# Fitting an antibody to a charged, helical surface

Charged side chains are awkward things to bind. Covering one strips away its water, and the binder has to repay that cost with a well-placed partner or good packing nearby. This site poses the problem repeatedly, mixing lysines, arginines and glutamates with histidines and nonpolar residues across helices and loops.

The target is 2,4-dihydroxyhept-2-ene-1,7-dioic acid aldolase from Halotalea alkalilenta, possibly just one domain of it, and the binder is an antibody Fv.

Target: MPVSHALTSTTNPELVINKLKRHWAHKENLTLSEHTDGLLIQFSRGRCLLTTQGNTLVAQLDSDDEAAHGHLETVMKEHLERFSPRDETLVLEWRRG

Starting design: VH: EVQLVESGGGLVQPGGSLRLSCAASGFTVDIYEIHWVRQAPGKGLEWVAYIYANVDSWYYADSVKGRFTISADTSKNTAYLQMNSLRAEDTAVYYCARSPSPLDGEDLSSLYISYWGQGTLVTVSS VL: DIQMTQSPSSLSASVGDRVTITCRASQSIYSRLAWYQQKPGKAPKLLIYSASSLASGVPSRFSGSRSGTDFTLTISSLQPEDFATYYCQQYKYNPFTFGQGTKVEIK

Computed backbone of the complex, before any changes:
Amino acid sequence: MPVSHALTSTTNPELVINKLKRHWAHKENLTLSEHTDGLLIQFSRGRCLLTTQGNTLVAQLDSDDEAAHGHLETVMKEHLERFSPRDETLVLEWRRG
Amino acid sequence: EVQLVESGGGLVQPGGSLRLSCAASGFTVDIYEIHWVRQAPGKGLEWVAYIYANVDSWYYADSVKGRFTISADTSKNTAYLQMNSLRAEDTAVYYCARSPSPLDGEDLSSLYISYWGQGTLVTVSS
Amino acid sequence: DIQMTQSPSSLSASVGDRVTITCRASQSIYSRLAWYQQKPGKAPKLLIYSASSLASGVPSRFSGSRSGTDFTLTISSLQPEDFATYYCQQYKYNPFTFGQGTKVEIK
Repeated sequence: MPVSHALTSTTNPELVINKLKRHWAHKENLTLSEHTDGLLIQFSRGRCLLTTQGNTLVAQLDSDDEAAHGHLETVMKEHLERFSPRDETLVLEWRRG
Repeated sequence: EVQLVESGGGLVQPGGSLRLSCAASGFTVDIYEIHWVRQAPGKGLEWVAYIYANVDSWYYADSVKGRFTISADTSKNTAYLQMNSLRAEDTAVYYCARSPSPLDGEDLSSLYISYWGQGTLVTVSS
Repeated sequence: DIQMTQSPSSLSASVGDRVTITCRASQSIYSRLAWYQQKPGKAPKLLIYSASSLASGVPSRFSGSRSGTDFTLTISSLQPEDFATYYCQQYKYNPFTFGQGTKVEIK
């Protein structure tokens, strides 16, 4: 099962997670649940855990297969970057393992 | 059925103010990105602003920052563009527009415009 | 701001011709590019999103492609109803800039 992580600097990682939580709050094909200091997102073919460590947004993604993983890496990168705090450009880079 | 109906355009003097309305039907305005795009007579399209009220996000083109304010009123299912300190170069047809559903978590292309209103003409002239 | 350079600014073609319009981004926008068609006096209409995905109800003679920062709209066999102005728009980075447009005239 493929796994990736990303450590992304931002002045307000909680804001980014909160915007994503509100964005997906009513989406029927995924599930959001509280996790220790973060958000667990359950997709149909993978899951992503978002947590904060100071000014660091910590993302961990694991998926059912390589095709799902590539897709979900792109989904998460685009959404998290999109919800950057104002006047910031958040850049998320996935690393395997 | 998705519909967007703009209103509030008209003739206004330089330095004046005008408020445009975008009445939405067939969807709830606060859970979609609502855009304003303008087109000066004989010219191309210029993106002006968008609001995504559900996540408290809004952005403006540099040409209108500080003069225009985009807002949404969920109780009236309507978005607004308040235009202050109007200039001759603000003369345009103003389109209200909506993105596709931002509720599809696997759709990476949610900020393009899939629905357009008919437009309302704003003329800034002495 | 990302500059979108669209070419040509205008073209004339006959019914049945293959028409190609290009749009170049000043930096990478990945596949976050849309194409719109606008007829005189009307609001624009979405043709293509995500560089190559055909919008619902758009005839299959329209197609889009990407090579790096270069994007292409192709009309495989021009029809009389395709007389219009075509715009690209990037939607990766605010502000979501448009190309200046390409007017397609039918001979």

Antibody residues are marked VH or VL and numbered sequentially along each chain. Every structure and binding outcome here is computed, not measured. Each design is built on, and compared with, the best one so far, called the baseline.

## 1. VL K92I

Q: VL K92, in CDR-L3, forms a salt bridge with target E78. What happens if it becomes isoleucine?

A: Predicted binding barely changes, so the baseline stays. VL I92 finds no lasting contact. VL R32 also pairs with target E78 in the starting design, which may make the lysine's bridge dispensable.

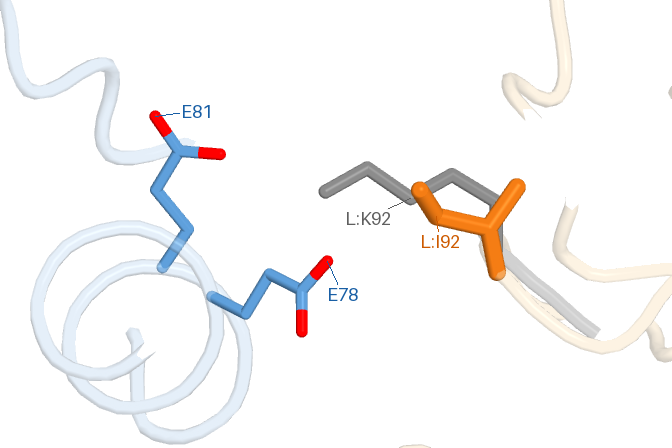
VL K92I near target E78 and E81, with the old side chain in gray, the new one in orange and target residues in blue. Here and below, any dashes link polar atoms that lie close in one sampled model; the description keeps to bonds found in a majority of the models.

## 2. VH Y52F/Y59S/P102I and VL Y30A

Q: VH Y52 hydrogen-bonds to target H23 and packs against H23 and F83. VH Y59 grazes target R82, S84 and R86, VH P102 grazes H23, and VL Y30 has no regular partner. What does replacing all four do?

A: The design is predicted to bind far worse and is dropped. It has no reliable pose to inspect. Losing the VH Y52 hydroxyl or the backbone restraint of VH P102 could matter, but the mutations cannot be separated.

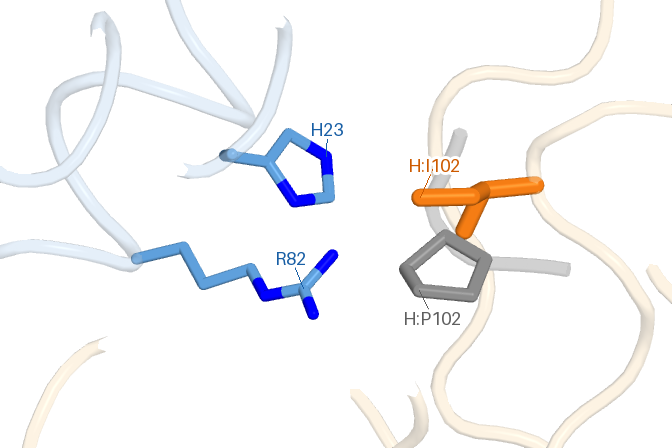
VH P102I near target H23 and R82, with the variant laid onto the baseline's pose.

## 3. VH D107Y/S110I and VL R32Y/K92R

Q: In CDR-H3, VH D107 only brushes target H79, and VH S110 brushes R82. VL R32 and K92 both form salt bridges with target E78. How does this mostly less polar set fare?

A: It is predicted to stabilize the complex, and all four mutations enter the baseline. VH Y107 packs against target W24, K27, N29, L30, F43 and V75 and hydrogen-bonds to the N29 backbone. VH I110 and VL Y32 pack against target E78, the tyrosine adding a hydrogen bond, while VL R92 pairs with E81.

A large ring can cover nonpolar surface that aspartate cannot, so VH Y107 is a plausible contributor, though it is not tested alone.

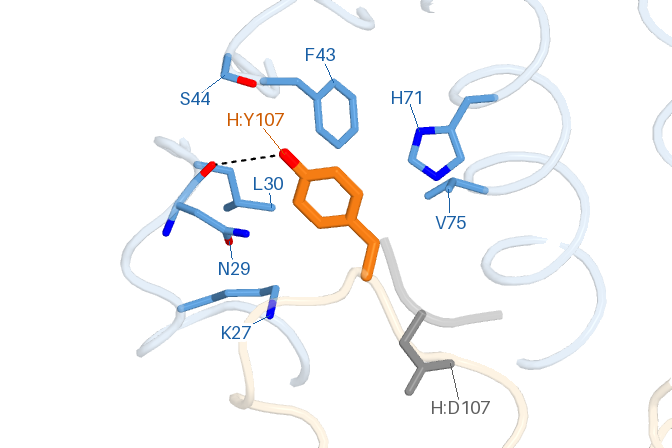
VH D107Y among target K27, N29, L30, F43, S44, H71 and V75.

## 4. VL A55Q

Q: VL A55, in CDR-L2, makes no steady contact with the target. Does a longer, polar side chain change anything?

A: The design is predicted to bind about as well, and the baseline stands. VL Q55 finds no partner either, probably because it lies too far away.

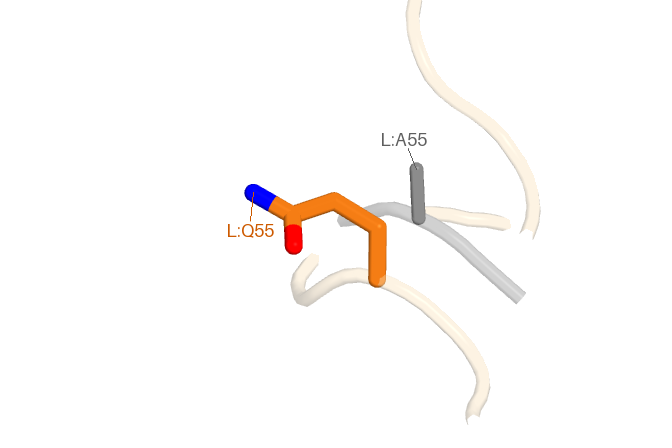
VL A55Q, with no target residue close enough to be drawn.

## 5. VH S109Q

Q: VH S109 packs against target H79, and its backbone hydrogen-bonds to R82. What does glutamine do here?

A: The predicted stability of the complex is essentially unchanged, so serine stays. VH Q109 packs against target E78 instead, and VH Y107 loses touch with W24. This looks like an even trade of contacts.

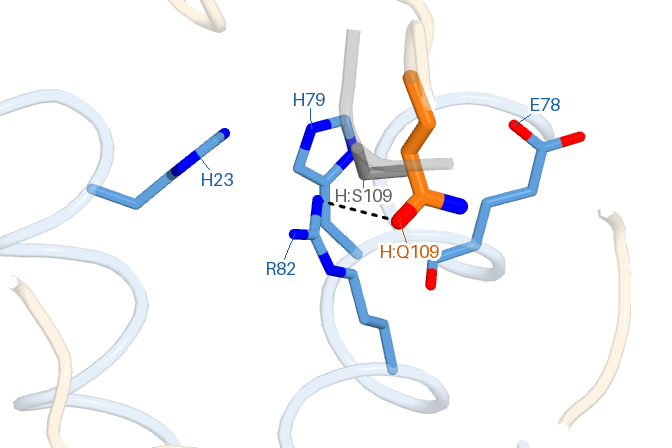
VH S109Q near target H23, E78, H79 and R82.

## 6. VH E33V/Y107D/L111N and VL R92K

Q: VH E33 forms a salt bridge with target R82, which VH L111 lightly touches. VH Y107 lies against the patch around target L30, F43 and V75, and VL R92 pairs with E81. What follows from changing them together?

A: The combination is predicted to destabilize the complex severely and is set aside. No trustworthy pose emerges. Putting aspartate back against a partly nonpolar patch is a likely cost, but the other mutations may share the blame.

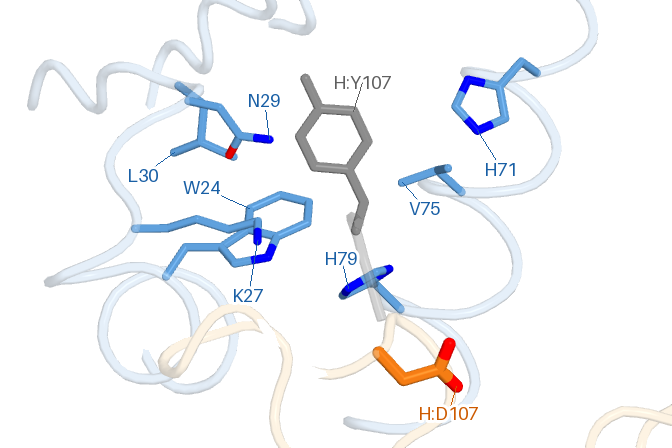
VH Y107D laid onto the baseline's pose, near target W24, K27, N29, L30, H71, V75 and H79.

## 7. VH Y52S/G105I/L108I

Q: VH Y52 sits against target H23 and F83. The backbone of VH G105 hydrogen-bonds to target N29, and that of VH L108 to H23 and H79. How do a serine and two isoleucines compare?

A: They are predicted to bind worse, and the baseline holds. VH S52 only grazes target R82, the VH I105 backbone bonds to K27 instead, and VH I108 makes just glancing contacts. The lost ring may be responsible, or the β-branched isoleucines may restrict the shape of CDR-H3.

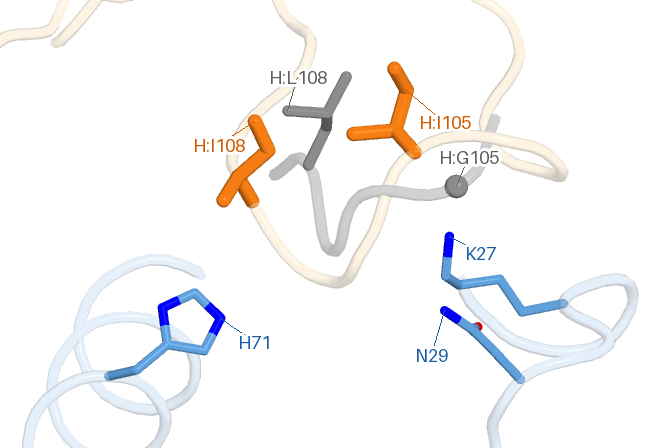
VH G105I/L108I near target K27, N29 and H71.

## 8. VH L103K

Q: VH L103 packs against target H26 and K27, and its backbone hydrogen-bonds to K27. What happens with lysine in its place?

A: This design is predicted to bind better and becomes the baseline. VH K103 itself scarcely reaches target K27. In CDR-H2, the backbones of VH V55 and D56 gain hydrogen bonds to target K19, and VH Y59 bonds to the R82 backbone, while some packing is lost elsewhere.

The credit belongs to this single mutation, but the contacts do not clearly explain it. Lysine may simply suit a partly exposed position.

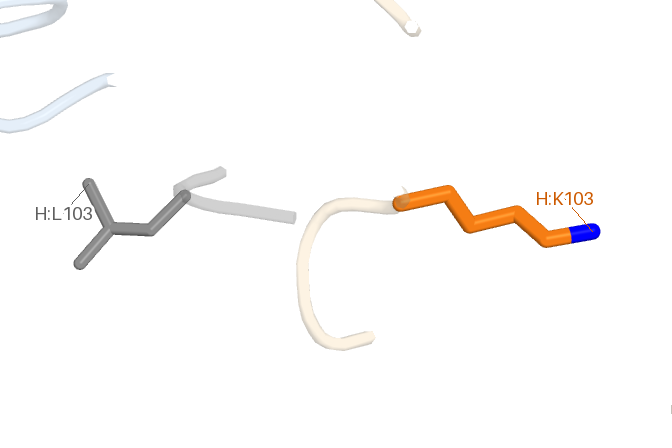
VH L103K, with the old binder laid onto the new pose and no target residue close enough to be drawn.

## 9. VH V55P/D56A/G105M

Q: VH V55 packs against target K19, R22, H23 and F83, with backbone hydrogen bonds to K19 and R22. VH D56 forms a salt bridge with R22, and VH G105 skims N29. What is the effect of replacing all three?

A: Predicted binding is far worse, with no dependable pose, and the design is discarded. Proline lacks a backbone NH and could distort CDR-H2, although the lost charge and lost glycine are also candidates.

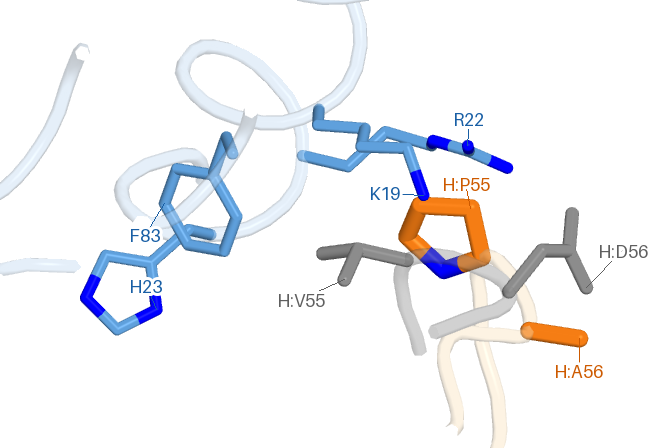
VH V55P/D56A laid onto the baseline's pose, near target K19, R22, H23 and F83.

## 10. VH E106D

Q: VH E106 hydrogen-bonds to target K27 through its backbone. Does shortening the side chain matter?

A: The design is predicted to bind much as before and is not kept. VH D106 packs against target H71 and makes a backbone hydrogen bond to it. The VH V55 and D56 backbone bonds to target K19 disappear, suggesting that they are not essential.

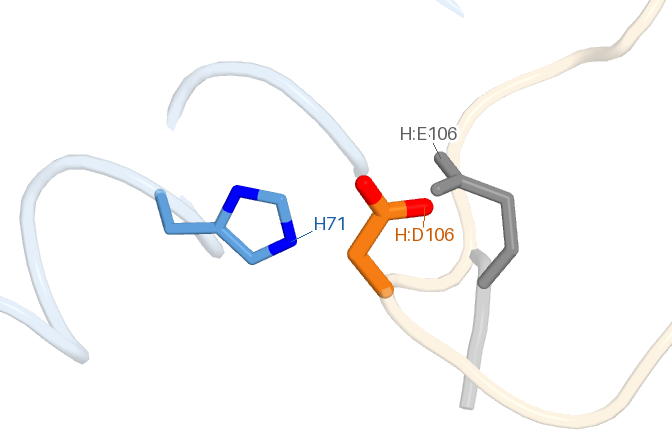
VH E106D beside target H71.

## 11. VH S57I/E106D/L108P

Q: VH S57 hydrogen-bonds to target K19, the VH E106 backbone bonds to K27, and VH L108 packs against H71, T74 and V75. How does the complex respond to this trio?

A: It is predicted to be about equally stable, leaving the baseline in place. VH I57 packs against target F83, VH D106 keeps the K27 bond and adds one to H71, and the VH P108 backbone bonds to H79. These contacts may offset the lost leucine packing.

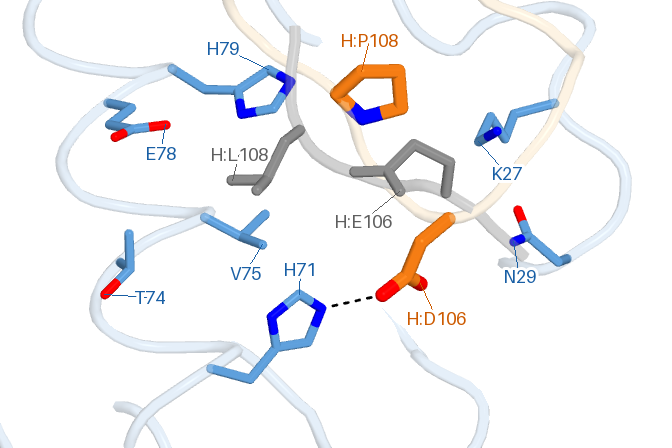
VH L108P/E106D near target K27, N29, H71, T74, V75, E78 and H79.

## 12. VH V55Y/G105S/Y107Q and VL R92K

Q: VH V55 nestles among target K19, R22, H23 and F83, and VH G105 skims N29. VH Y107 packs against a patch including target L30, F43, L72 and V75, and hydrogen-bonds to N29 and S44. VL R92 pairs with target E81. What do these four substitutions bring?

A: A large destabilization is predicted, and none is carried forward. There is no credible pose. Tyrosine may crowd the valine's niche, and glutamine cannot offer a ring's broad face, but neither idea is tested alone.

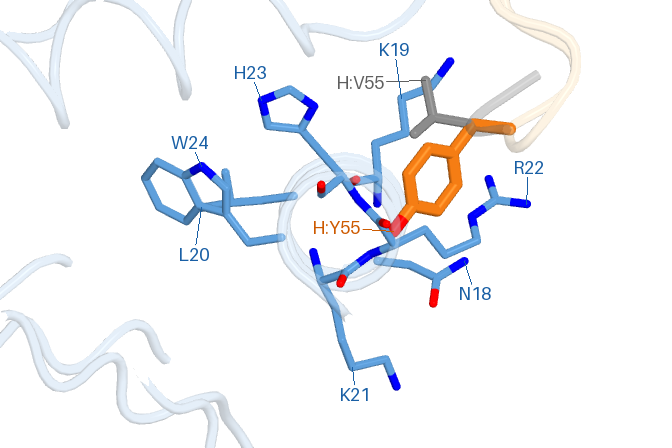
VH V55Y laid onto the baseline's pose, beside target N18 through W24.

## 13. VH G105I/Y107D/I110S

Q: VH G105 lies lightly against target N29, VH Y107 covers the L30 and F43 patch, and VH I110 has no steady contact in this baseline. What if the glycine grows and the other two revert?

A: The result is predicted to bind worse, so the baseline remains. VH D107 has no lasting contact, and VH I105 and S110 only brush the target. VH L108 now packs against target W24 and F43, perhaps filling in for the tyrosine without making up the loss.

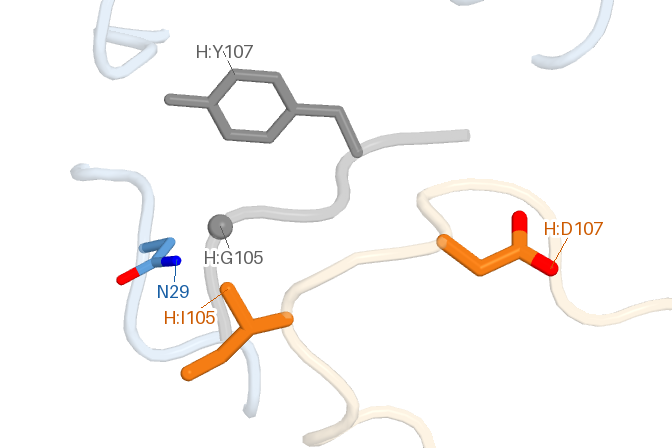
VH Y107D/G105I near target N29, with the old binder laid onto the new pose.

## 14. VH E33V/S57I and VL A55Q

Q: VH E33 forms a salt bridge with target R82, VH S57 hydrogen-bonds to K19, and VL A55 stands clear. What comes of making the two VH positions nonpolar and lengthening the VL one?

A: Predicted binding is about level, and the baseline is retained. VH V33 and VL Q55 have no steady partners, while VH I57 packs against target K19, R82 and F83. Either the salt bridge is worth little or new packing compensates. VH E33V alone therefore seems unlikely to explain design 6.

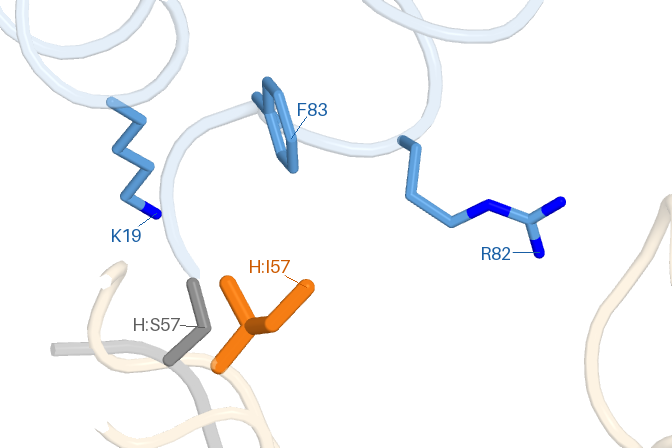
VH S57I near target K19, R82 and F83.

## 15. VH L108P/L111G and VL Y30D

Q: VH L108 packs against target H71, T74 and V75, VH L111 packs against R82, and VL Y30 grazes K77. What happens when all three shrink?

A: The mutations are predicted to stabilize the complex and are adopted. The VH P108 backbone hydrogen-bonds to target H79, and VH G111 only brushes R82. VH Y50 gains a hydrogen bond to R82, and VH Y52 packs against F83 again. However, VH D56 loses its salt bridge with target R22, and VL D30 sits near the like-charged E81.

Removing the VH L111 side chain may give VH Y50 room to reach the arginine. That remains an inference, and VH L108P brought no gain with different companions in design 11.

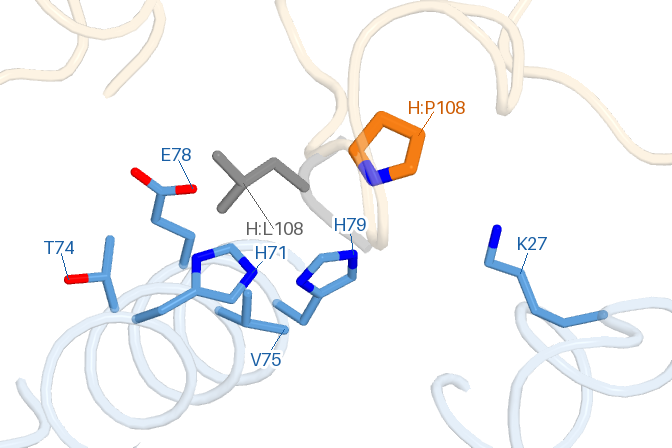
VH L108P near target K27, H71, T74, V75, E78 and H79.

## What this target wants

Design 15 is the best overall, predicted to bind far better than the start and with a confidently modelled interface. It carries VH L103K/D107Y/L108P/S110I/L111G and VL Y30D/R32Y/K92R.

Final design: VH: EVQLVESGGGLVQPGGSLRLSCAASGFTVDIYEIHWVRQAPGKGLEWVAYIYANVDSWYYADSVKGRFTISADTSKNTAYLQMNSLRAEDTAVYYCARSPSPKDGEYPSIGYISYWGQGTLVTVSS VL: DIQMTQSPSSLSASVGDRVTITCRASQSIDSYLAWYQQKPGKAPKLLIYSASSLASGVPSRFSGSRSGTDFTLTISSLQPEDFATYYCQQYRYNPFTFGQGTKVEIK

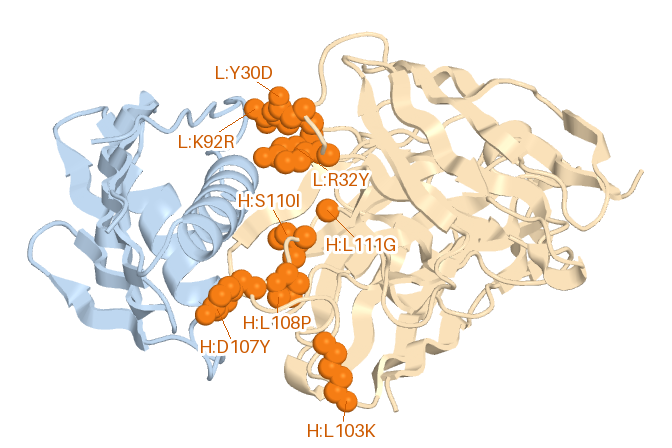
The final complex, with the target in pale blue, the binder in pale orange and side chains that differ from the start as orange spheres.

The predictions favor tyrosine at VH 107, covering target L30, F43, L72 and V75 while hydrogen-bonding to the N29 backbone. Around target H23 and F83, they favor the ring of VH Y52 and the compact, nonpolar VH V55. Lysine is preferred to leucine at VH 103, the only gain traced to a single mutation.

The target's charges are best met, in these models, by polar partners combined with packing. Target R82 pairs with VH E33 and Y50 and is flanked by VH I110 and VL F96, with only glycine at VH 111. VH S109 and VL Y32 cover target E78, while VL R92 and Y32 bond to E81. Individual salt bridges appear negotiable, since those from VH E33, VH D56 and VL K92 can each be absent without a net predicted loss.

The predictions argue against polar replacements such as aspartate or glutamine at VH 107, and against replacing VH Y52, V55 or G105. Every design doing so is predicted to bind worse, though always with other mutations present. They give no reason to put glutamine at VL 55 or VH 109, or aspartate at VH 106.